Engineer: The target is the bacterial secretion system apparatus protein SsaM: MDWDLITERNIQLFIQLAGLAERPLATNMFWRQGQYETYLNYHNGRIHLCQILKQTFLDEELLFKALANWKPAAFQGIPQRLFLLRDGLAMSCSPPLSSSAELWLRLHHRQIKFLESQCVHG

The starting binder is a nanobody of 117 residues: QWQLVESGGGLVQAGGSLRLSCTASGFTGEIAGMGWYRQTAGNEREWVAFISSSGRTIYADSVKGRFTISRDNAKNTVYLQMNSLKPEDTAVYYCAAVAFGPYGLSWGQGTPVTVSS

Modelled complex:
């Protein structure tokens, strides 16, 4: 662990506020909640947030909705990477250095809300 | 790594037609789909049309019936046939591609289209 105490505290606070299961802190952490997988990674002073909506197989309609609705401004101006896995649609970003757990939480919730809204009928 | 190269942009009178093309090169993985976005000055890029690897197409409401997207799978090339052009279609058109894996949505350099009234 090469994190400072502020980073460590912010990671712990994020986990608590996001309602994720507590576990020993690591540079690569993963949670499963229903059809969602949440990743929090730390490398070279940067946090990487990734949210994956899991599916049994890729749904082209989900992809089309996501592409049509993708708006970078909806994520506090933080660039999002939208990408495909064989069993899911994923969204990731790297919040700015010295950013707070509160920003990470807003990004986390907006990632989930974006992915969730692509699954809504019509 | 891989590159998207657009061509076919230019100046055209309202009511006219243009055909854009875009080729993906340098990628050996599986491309899930290709399409087009456009951007006017001072605005965010907006989606125009997309075609999946299975050949399914989807269009923004503002271009349905006027624009047609197609692809040549053997060449990893996508085309956008733009008919009945309006001044509102004036924008920089960006080719986009999505591949399986953690590559994200990839963009070309853009090709400007100007529709004069």
């Amino acid at each position: 662990m090469d994190w400072d105490l502020i980073t460590e505290r912010n990671i712990q606070l994020f986990i608590q506020l996001a309602g994720l299961a507590e576990r020993p802190l690591a540079t690569n952490m993963f949670w499963r909640q229903g059809q969602y997988e949440t990743y929090l990674n730390y490398h070279n002073g940067r946090i990487h947030l990734c949210q994956i909506l899991k599916q049994t197989f890729l749904d082209e309609e989900l992809l089309f909705k996501a592409l049509a609705n993708w708006k970078p401004a909806a994520f506090q101006g933080i660039p999002q990477r939208l990408f495909l896995l064989r069993d899911g649609l994923a969204m990731s970003c790297s919040p700015p250095l010295s950013s707070s757990a509160e920003l990470w939480l807003r990004l986390h919730h907006r990632q989930i809300k974006f992915l969730e809204s692509q699954c809504v009928h019509g | 790594q891989w590159q998207l190269v657009e061509s076919g942009g230019g100046l055209v009178q309202a009511g006219g037609s243009l055909r854009l093309s875009c080729t993906a090169s340098g990628f050996t993985g599986e491309i899930a789909g290709m399409g087009w976005y456009r951007q006017t000055a001072g605005n965010e890029r907006e989606w125009v049309a997309f075609i999946s690897s299975s050949g399914r197409t989807i269009y923004a409401d503002s271009v349905k019936g006027r624009f047609t997207i197609s692809r040549d799978n053997a060449k990893n090339t996508v085309y956008l046939q733009m008919n009945s052009l309006k001044p509102e279609d004036t924008a920089v058109y960006y080719c986009a591609a999505v591949a399986f894996g953690p590559y994200g949505l990839s963009w070309g350099q853009g090709t400007p289209v100007t529709v004069s009234s």

How does it sit on the target?

Analyst: The structures and binding effects here, however plausible, are computed rather than measured. Numbering runs sequentially along each chain, not by an antibody scheme.

The binder covers a helix and a strand. On the helix, its CDR2 residues Phe50, Ser52, Arg56 and Ile58 surround target Phe64. Ser52 and Ser54 hydrogen-bond to target Glu60, and Arg56 forms salt bridges with Glu60 and Glu61. From the framework, Tyr37 hydrogen-bonds to the backbone of target Leu67, and Trp47 rests against target Ala68.

CDR3 follows the strand, where Gly101 and Leu105 make backbone hydrogen bonds to target Leu84 and Leu82, respectively. In CDR1, Glu30 pairs with target Arg86.

Engineer: The first mutant changes binder isoleucine 58 to lysine. The isoleucine lies against target Phe64. How would you categorise it: affinity-enhancing, affinity-reducing or affinity-neutral?

Analyst: Affinity-enhancing, by prediction, so this mutant becomes the incumbent, the design that further changes are made on and compared with. Lys58 keeps the Phe64 contact and adds a salt bridge to target Glu61. Its hydrocarbon stem probably stands in for isoleucine while its charged tip reaches the acid.

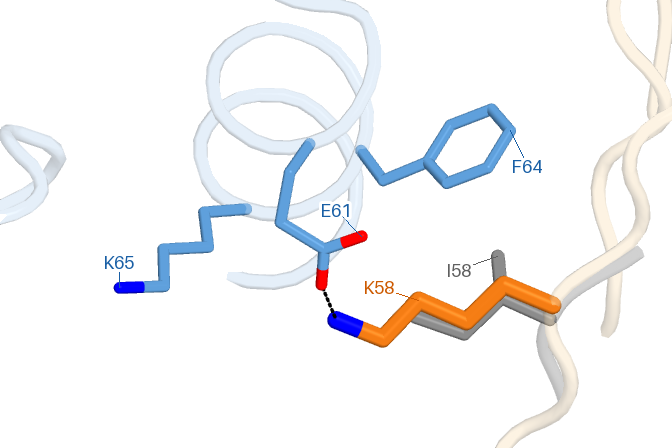
Isoleucine 58 to lysine beside target Glu61, Phe64 and Lys65, with the old side chain gray, the new one orange and target residues blue. These views use one predicted model apiece and draw its polar contacts as dashes; some don't hold up in repeat predictions, and the text doesn't count them.

Engineer: Binder Glu30 has that salt bridge with target Arg86. Is binding gained or reduced with glutamate 30 to tryptophan?

Analyst: Reduced, in the prediction, and the incumbent stays. Trp30 finds no lasting contact, and binder Phe100 also loses touch with Arg86. The likely cost is giving up a charge pair for a ring with no partner.

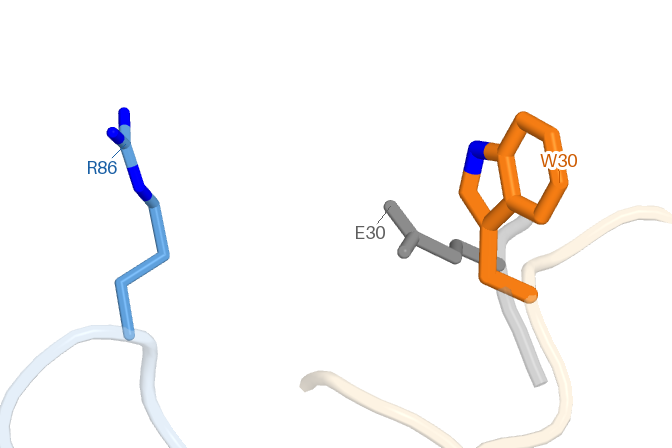
Glutamate 30 to tryptophan, shown with target Arg86.

Engineer: Binder Phe50 sits against target Phe64 and Leu67. Should I expect phenylalanine 50 to tyrosine to boost binding?

Analyst: No, expect a steep decline. The mutant cannot be placed reliably on the target, so there are no new contacts to read. One inference is that the added hydroxyl is poorly accommodated among these nonpolar side chains.

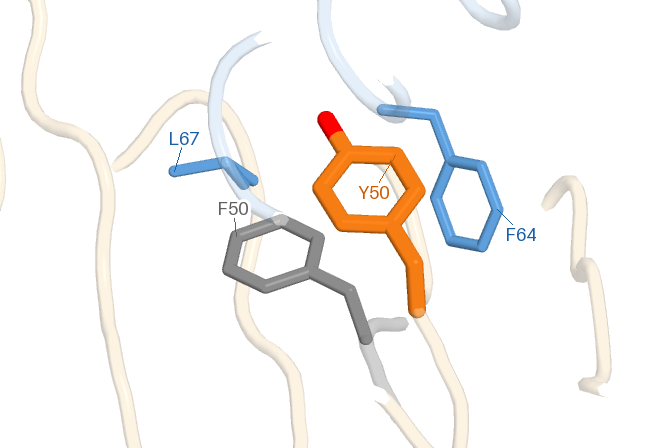
Phenylalanine 50 to tyrosine, with target Phe64 and Leu67.

Engineer: Binder Gly104 only grazes target Arg81, Leu82 and Phe83. How would you categorise glycine 104 to valine?

Analyst: Affinity-reducing, as modelled. Val104 makes only glancing contact with Leu82 and Phe83. Elsewhere, binder Arg56 loses its salt bridge to target Glu61, and binder Val98 loses contact with target Leu63. That may reflect a shift in how the binder sits, but the local contacts don't explain the decline.

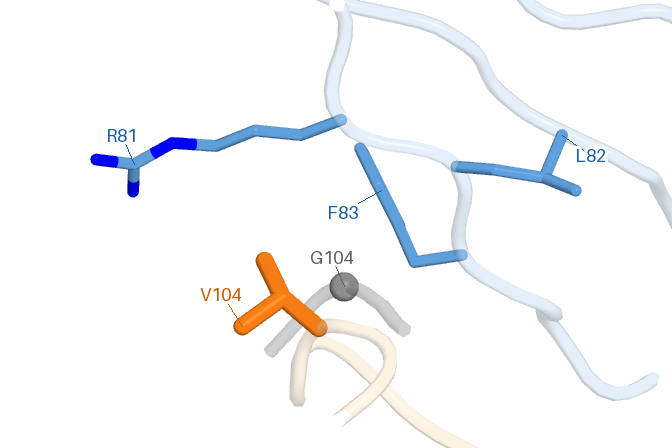
Glycine 104 to valine, near target Arg81, Leu82 and Phe83.

Engineer: At that same lightly touching position, is binding gained or reduced with glycine 104 to serine?

Analyst: Predicted binding is greatly reduced, so Gly104 stays. No dependable bound arrangement emerges, and the contacts offer no reason why so small a side chain costs so much.

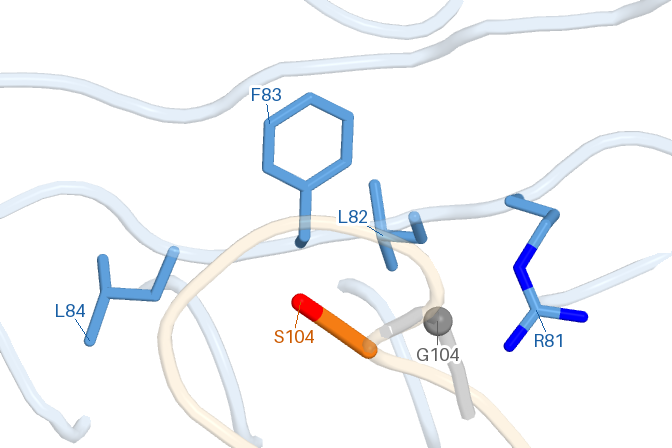
Glycine 104 to serine, near target Arg81, Leu82, Phe83 and Leu84.

Engineer: Binder Phe100 lies across target Leu58, Leu84, Leu85 and Arg86. Should I expect phenylalanine 100 to tyrosine to boost binding?

Analyst: No, expect essentially no change, and the incumbent stands. Tyr100 loses target Leu58 but holds the other three. The ring probably does much the same job with or without a hydroxyl.

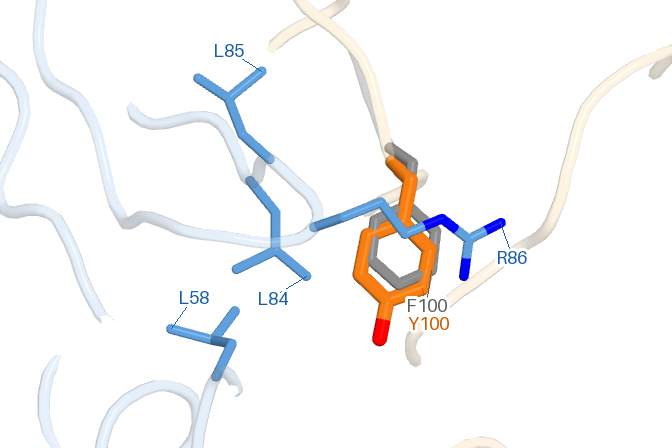
Phenylalanine 100 to tyrosine, with target Leu58, Leu84, Leu85 and Arg86.

Engineer: Then categorise phenylalanine 100 to glutamine, which takes the ring off that leucine-rich patch.

Analyst: Strongly affinity-reducing, by prediction. The model gives no trustworthy placement for the binder. A polar amide is presumably a poor cover for the target's leucines.

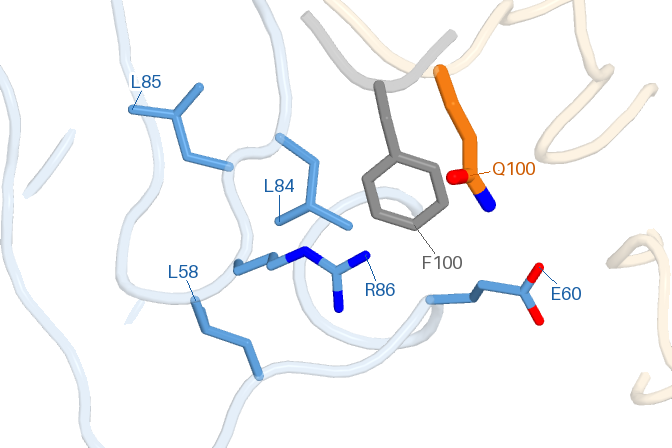
Phenylalanine 100 to glutamine, with target Leu58, Glu60, Leu84, Leu85 and Arg86.

Engineer: On the same patch, is binding gained or reduced with phenylalanine 100 to leucine?

Analyst: Neither; computed binding is about unchanged, and Phe100 is kept. Leu100 still meets target Leu84, Leu85 and Arg86, though not Leu58. This suggests that the position needs hydrophobic bulk, which need not be aromatic.

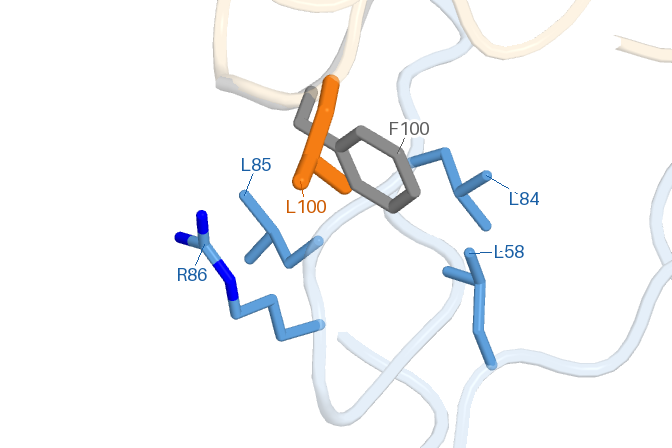
Phenylalanine 100 to leucine, with target Leu58, Leu84, Leu85 and Arg86.

Engineer: Binder Ser54 hydrogen-bonds to target Glu60. Should I expect a boost from serine 54 to isoleucine?

Analyst: No, expect a large drop. The bound structure becomes uncertain. Isoleucine has no hydroxyl to donate that bond, and it would probably put a bulky nonpolar group beside the carboxylate.

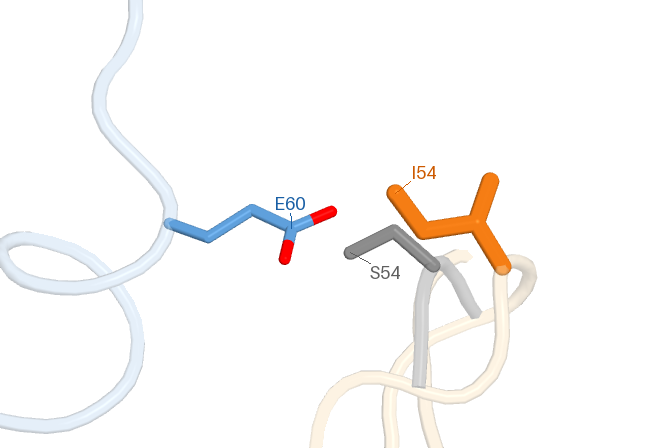
Serine 54 to isoleucine, shown with target Glu60.

Engineer: Binder Lys58 pairs with target Glu61 and leans on Phe64. Which category fits lysine 58 to arginine?

Analyst: Affinity-neutral in the prediction, so lysine remains. Arg58 makes both of the same contacts. Binder Phe50 picks up target Leu63 and binder Val98 picks up target Leu67, without evident benefit. Either long, positive side chain seems to serve.

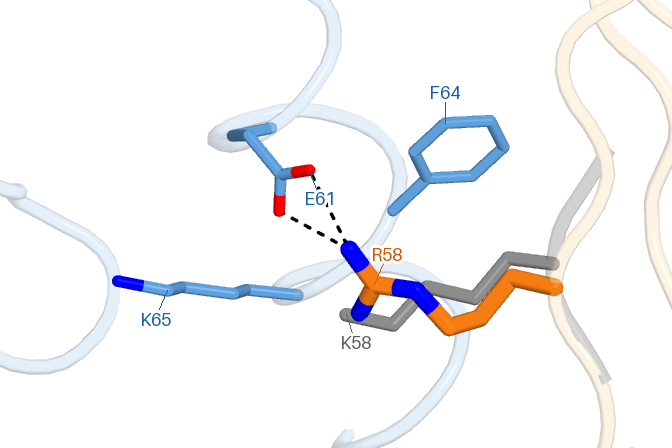
Lysine 58 to arginine, beside target Glu61, Phe64 and Lys65.

Engineer: Back to binder Phe100, on the target's leucines and Arg86. Is binding gained or reduced with phenylalanine 100 to glutamate?

Analyst: Sharply reduced, as computed, with no convincing complex. Glutamate could in principle pair with Arg86, but placing a charge against the leucines likely costs more. That agrees with glutamine faring badly while tyrosine and leucine are tolerated.

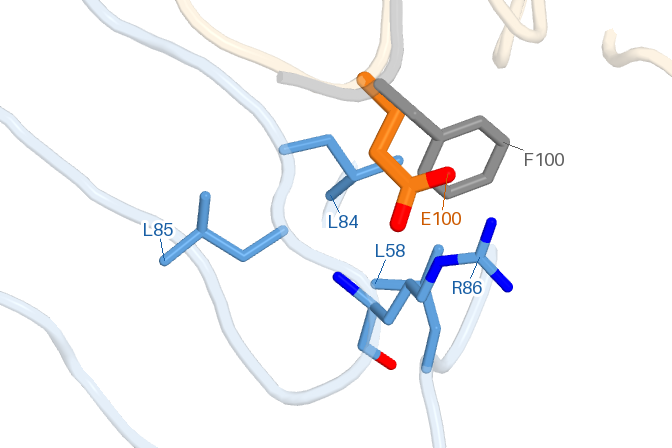
Phenylalanine 100 to glutamate, with target Leu58, Leu84, Leu85 and Arg86.

Engineer: Binder Gly33, in CDR1, has no consistent contact with the target. Should I expect glycine 33 to isoleucine to boost binding?

Analyst: Yes, a large boost is predicted. This mutant, which also carries Lys58, becomes the incumbent. Ile33 reaches target Leu63, Phe64 and Leu67, probably filling space that glycine leaves empty over the helix's hydrophobic face.

Other contacts adjust too. Binder Phe50 gains target Ala68, binder Leu105 gains target Trp70, and binder Val98 trades target Leu63 for Leu84, while binder Pro102 eases away from target Phe83.

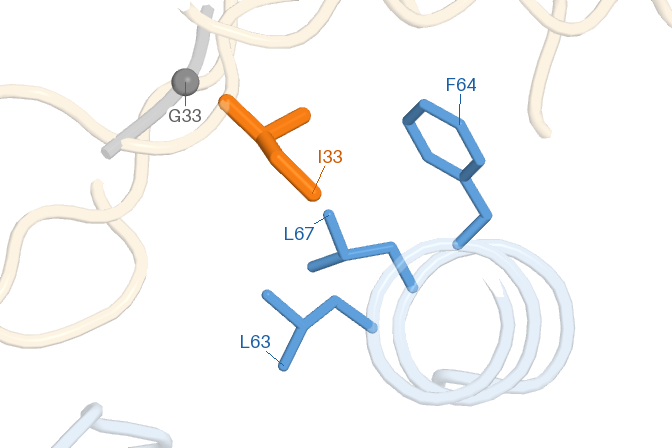
Glycine 33 to isoleucine, with target Leu63, Phe64 and Leu67.

Engineer: So binder Val98 now touches target Leu84. Categorise valine 98 to phenylalanine.

Analyst: Affinity-enhancing, as modelled, and Phe98 joins Ile33 and Lys58 in the incumbent. The ring contacts target Leu67, Leu82, Phe83, Leu84 and Leu89, apparently spanning the hydrophobic surface between helix and strands better than valine can. That seems to outweigh some lost packing, including binder Phe100 with target Leu58 and binder Trp107 with target Trp70.

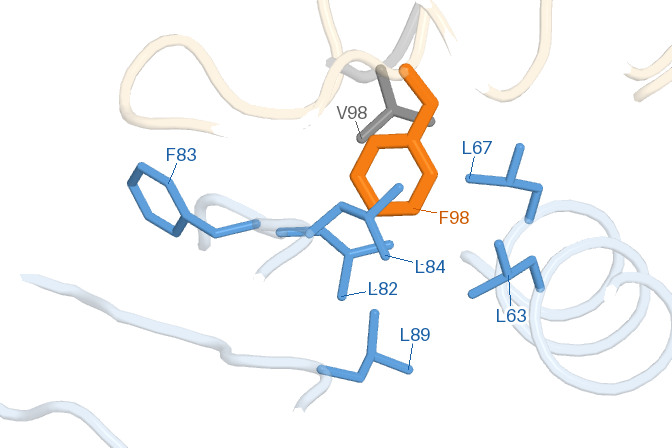
Valine 98 to phenylalanine, among target Leu63, Leu67, Leu82, Phe83, Leu84 and Leu89.

Engineer: Binder Ile33 covers target Leu63, Phe64 and Leu67. Is binding gained or reduced with isoleucine 33 to methionine?

Analyst: Neither; it is predicted to stay about level, so isoleucine is retained. Met33 covers the same residues and extends to target Glu60, while binder Phe50 loses target Ala68 and binder Ser52 loses target Phe64. Both hydrophobic shapes appear to fill the space adequately.

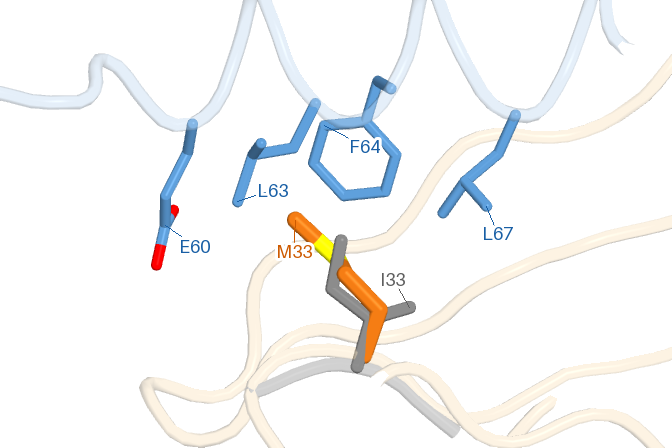
Isoleucine 33 to methionine, with target Glu60, Leu63, Phe64 and Leu67.

Engineer: In the incumbent, Gly104 just brushes target Leu82 and Phe83. Should I expect glycine 104 to arginine to boost binding?

Analyst: No, expect about the same binding, and glycine stays. Arg104 lies against target Arg81 and Phe83, and binder Trp107 regains target Trp70. Repulsion between the two arginines may cancel the added packing.

So glycine is not the only residue that fits here. The valine and serine mutants come from an earlier incumbent, however, which makes the comparison indirect.

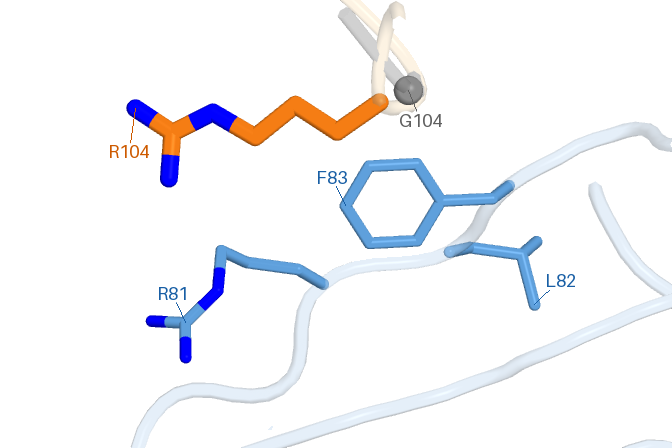
Glycine 104 to arginine, near target Arg81, Leu82 and Phe83.

Engineer: Binder Pro102 now has only faint contact with target Arg81 and Phe83. How would you categorise proline 102 to tyrosine?

Analyst: Affinity-neutral, by prediction, leaving the incumbent as it is. Tyr102 skims the same two residues. Neither side chain seems to engage the target enough to matter.

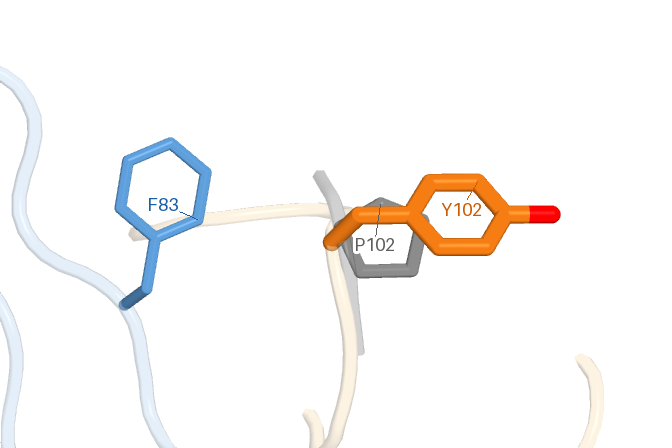
Proline 102 to tyrosine, shown with target Phe83.

Engineer: Binder Leu105 nestles against target Leu67 and Trp70, and its backbone hydrogen-bonds to that of target Leu82. Is binding gained or reduced with leucine 105 to serine?

Analyst: Greatly reduced, in the prediction. Ser105 holds no stable contact, not even the backbone bond, and binder Phe98 loses target Leu82, Phe83 and Leu89. A new salt bridge from binder Glu44 to target Lys71 does not make up for it. The leucine probably anchors CDR3 against the strand, supporting Phe98's contacts as well as its own.

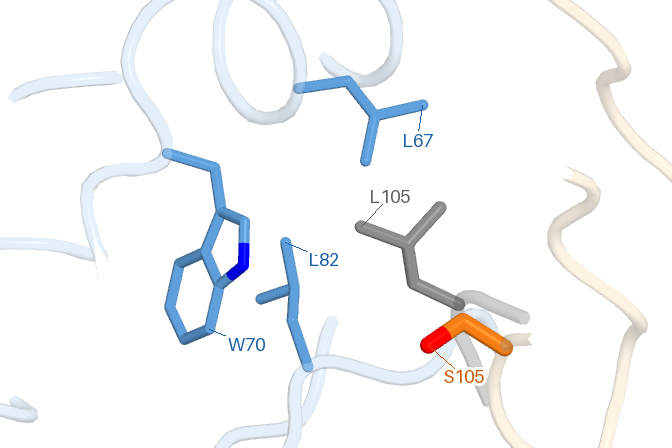
Leucine 105 to serine, with target Leu67, Trp70 and Leu82.

Engineer: Which design comes out best overall?

Analyst: The one combining isoleucine 58 to lysine, glycine 33 to isoleucine and valine 98 to phenylalanine. It is predicted to bind far better than the start, and its interface is modelled with confidence.

Its sequence is: QWQLVESGGGLVQAGGSLRLSCTASGFTGEIAIMGWYRQTAGNEREWVAFISSSGRTKYADSVKGRFTISRDNAKNTVYLQMNSLKPEDTAVYYCAAFAFGPYGLSWGQGTPVTVSS

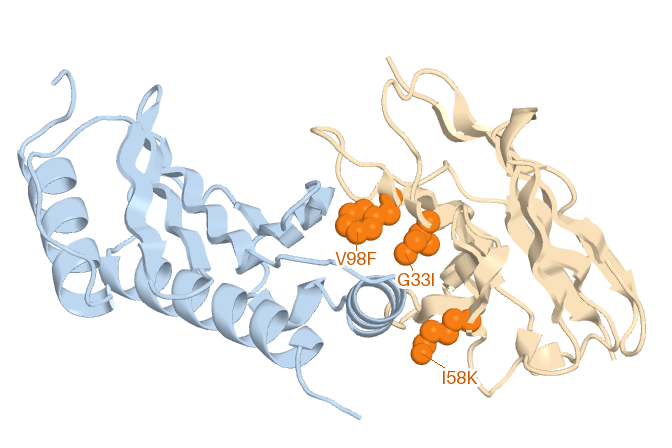
The whole final complex, with the target pale blue, the binder pale orange and the side chains that differ from the start as orange spheres.

Engineer: What does this target want from a binder?

Analyst: The predictions favor a well-filled hydrophobic centre. That means isoleucine or methionine at binder position 33 over target Leu63, Phe64 and Leu67, with binder Phe50 alongside. It also means phenylalanine at binder position 98 between helix and strands, and leucine at 105 against target Leu67 and Trp70. Binder position 100 takes phenylalanine, tyrosine or leucine over target Leu84 and Leu85.

Around that centre, they favor complementary polar partners: lysine or arginine at binder position 58 for target Glu61, serine at 54 for target Glu60, and glutamate at 30 for target Arg86. The best design also keeps CDR3's backbone bonds to target Leu82 and Leu84.

In the binder, the predictions argue against glutamine or glutamate at 100, serine at 105, tyrosine at 50, and trading the polar contacts at 30 and 54 for hydrophobic bulk. Valine and serine at 104 are also disfavored, for unclear reasons, while arginine there and tyrosine at 102 bring no predicted gain.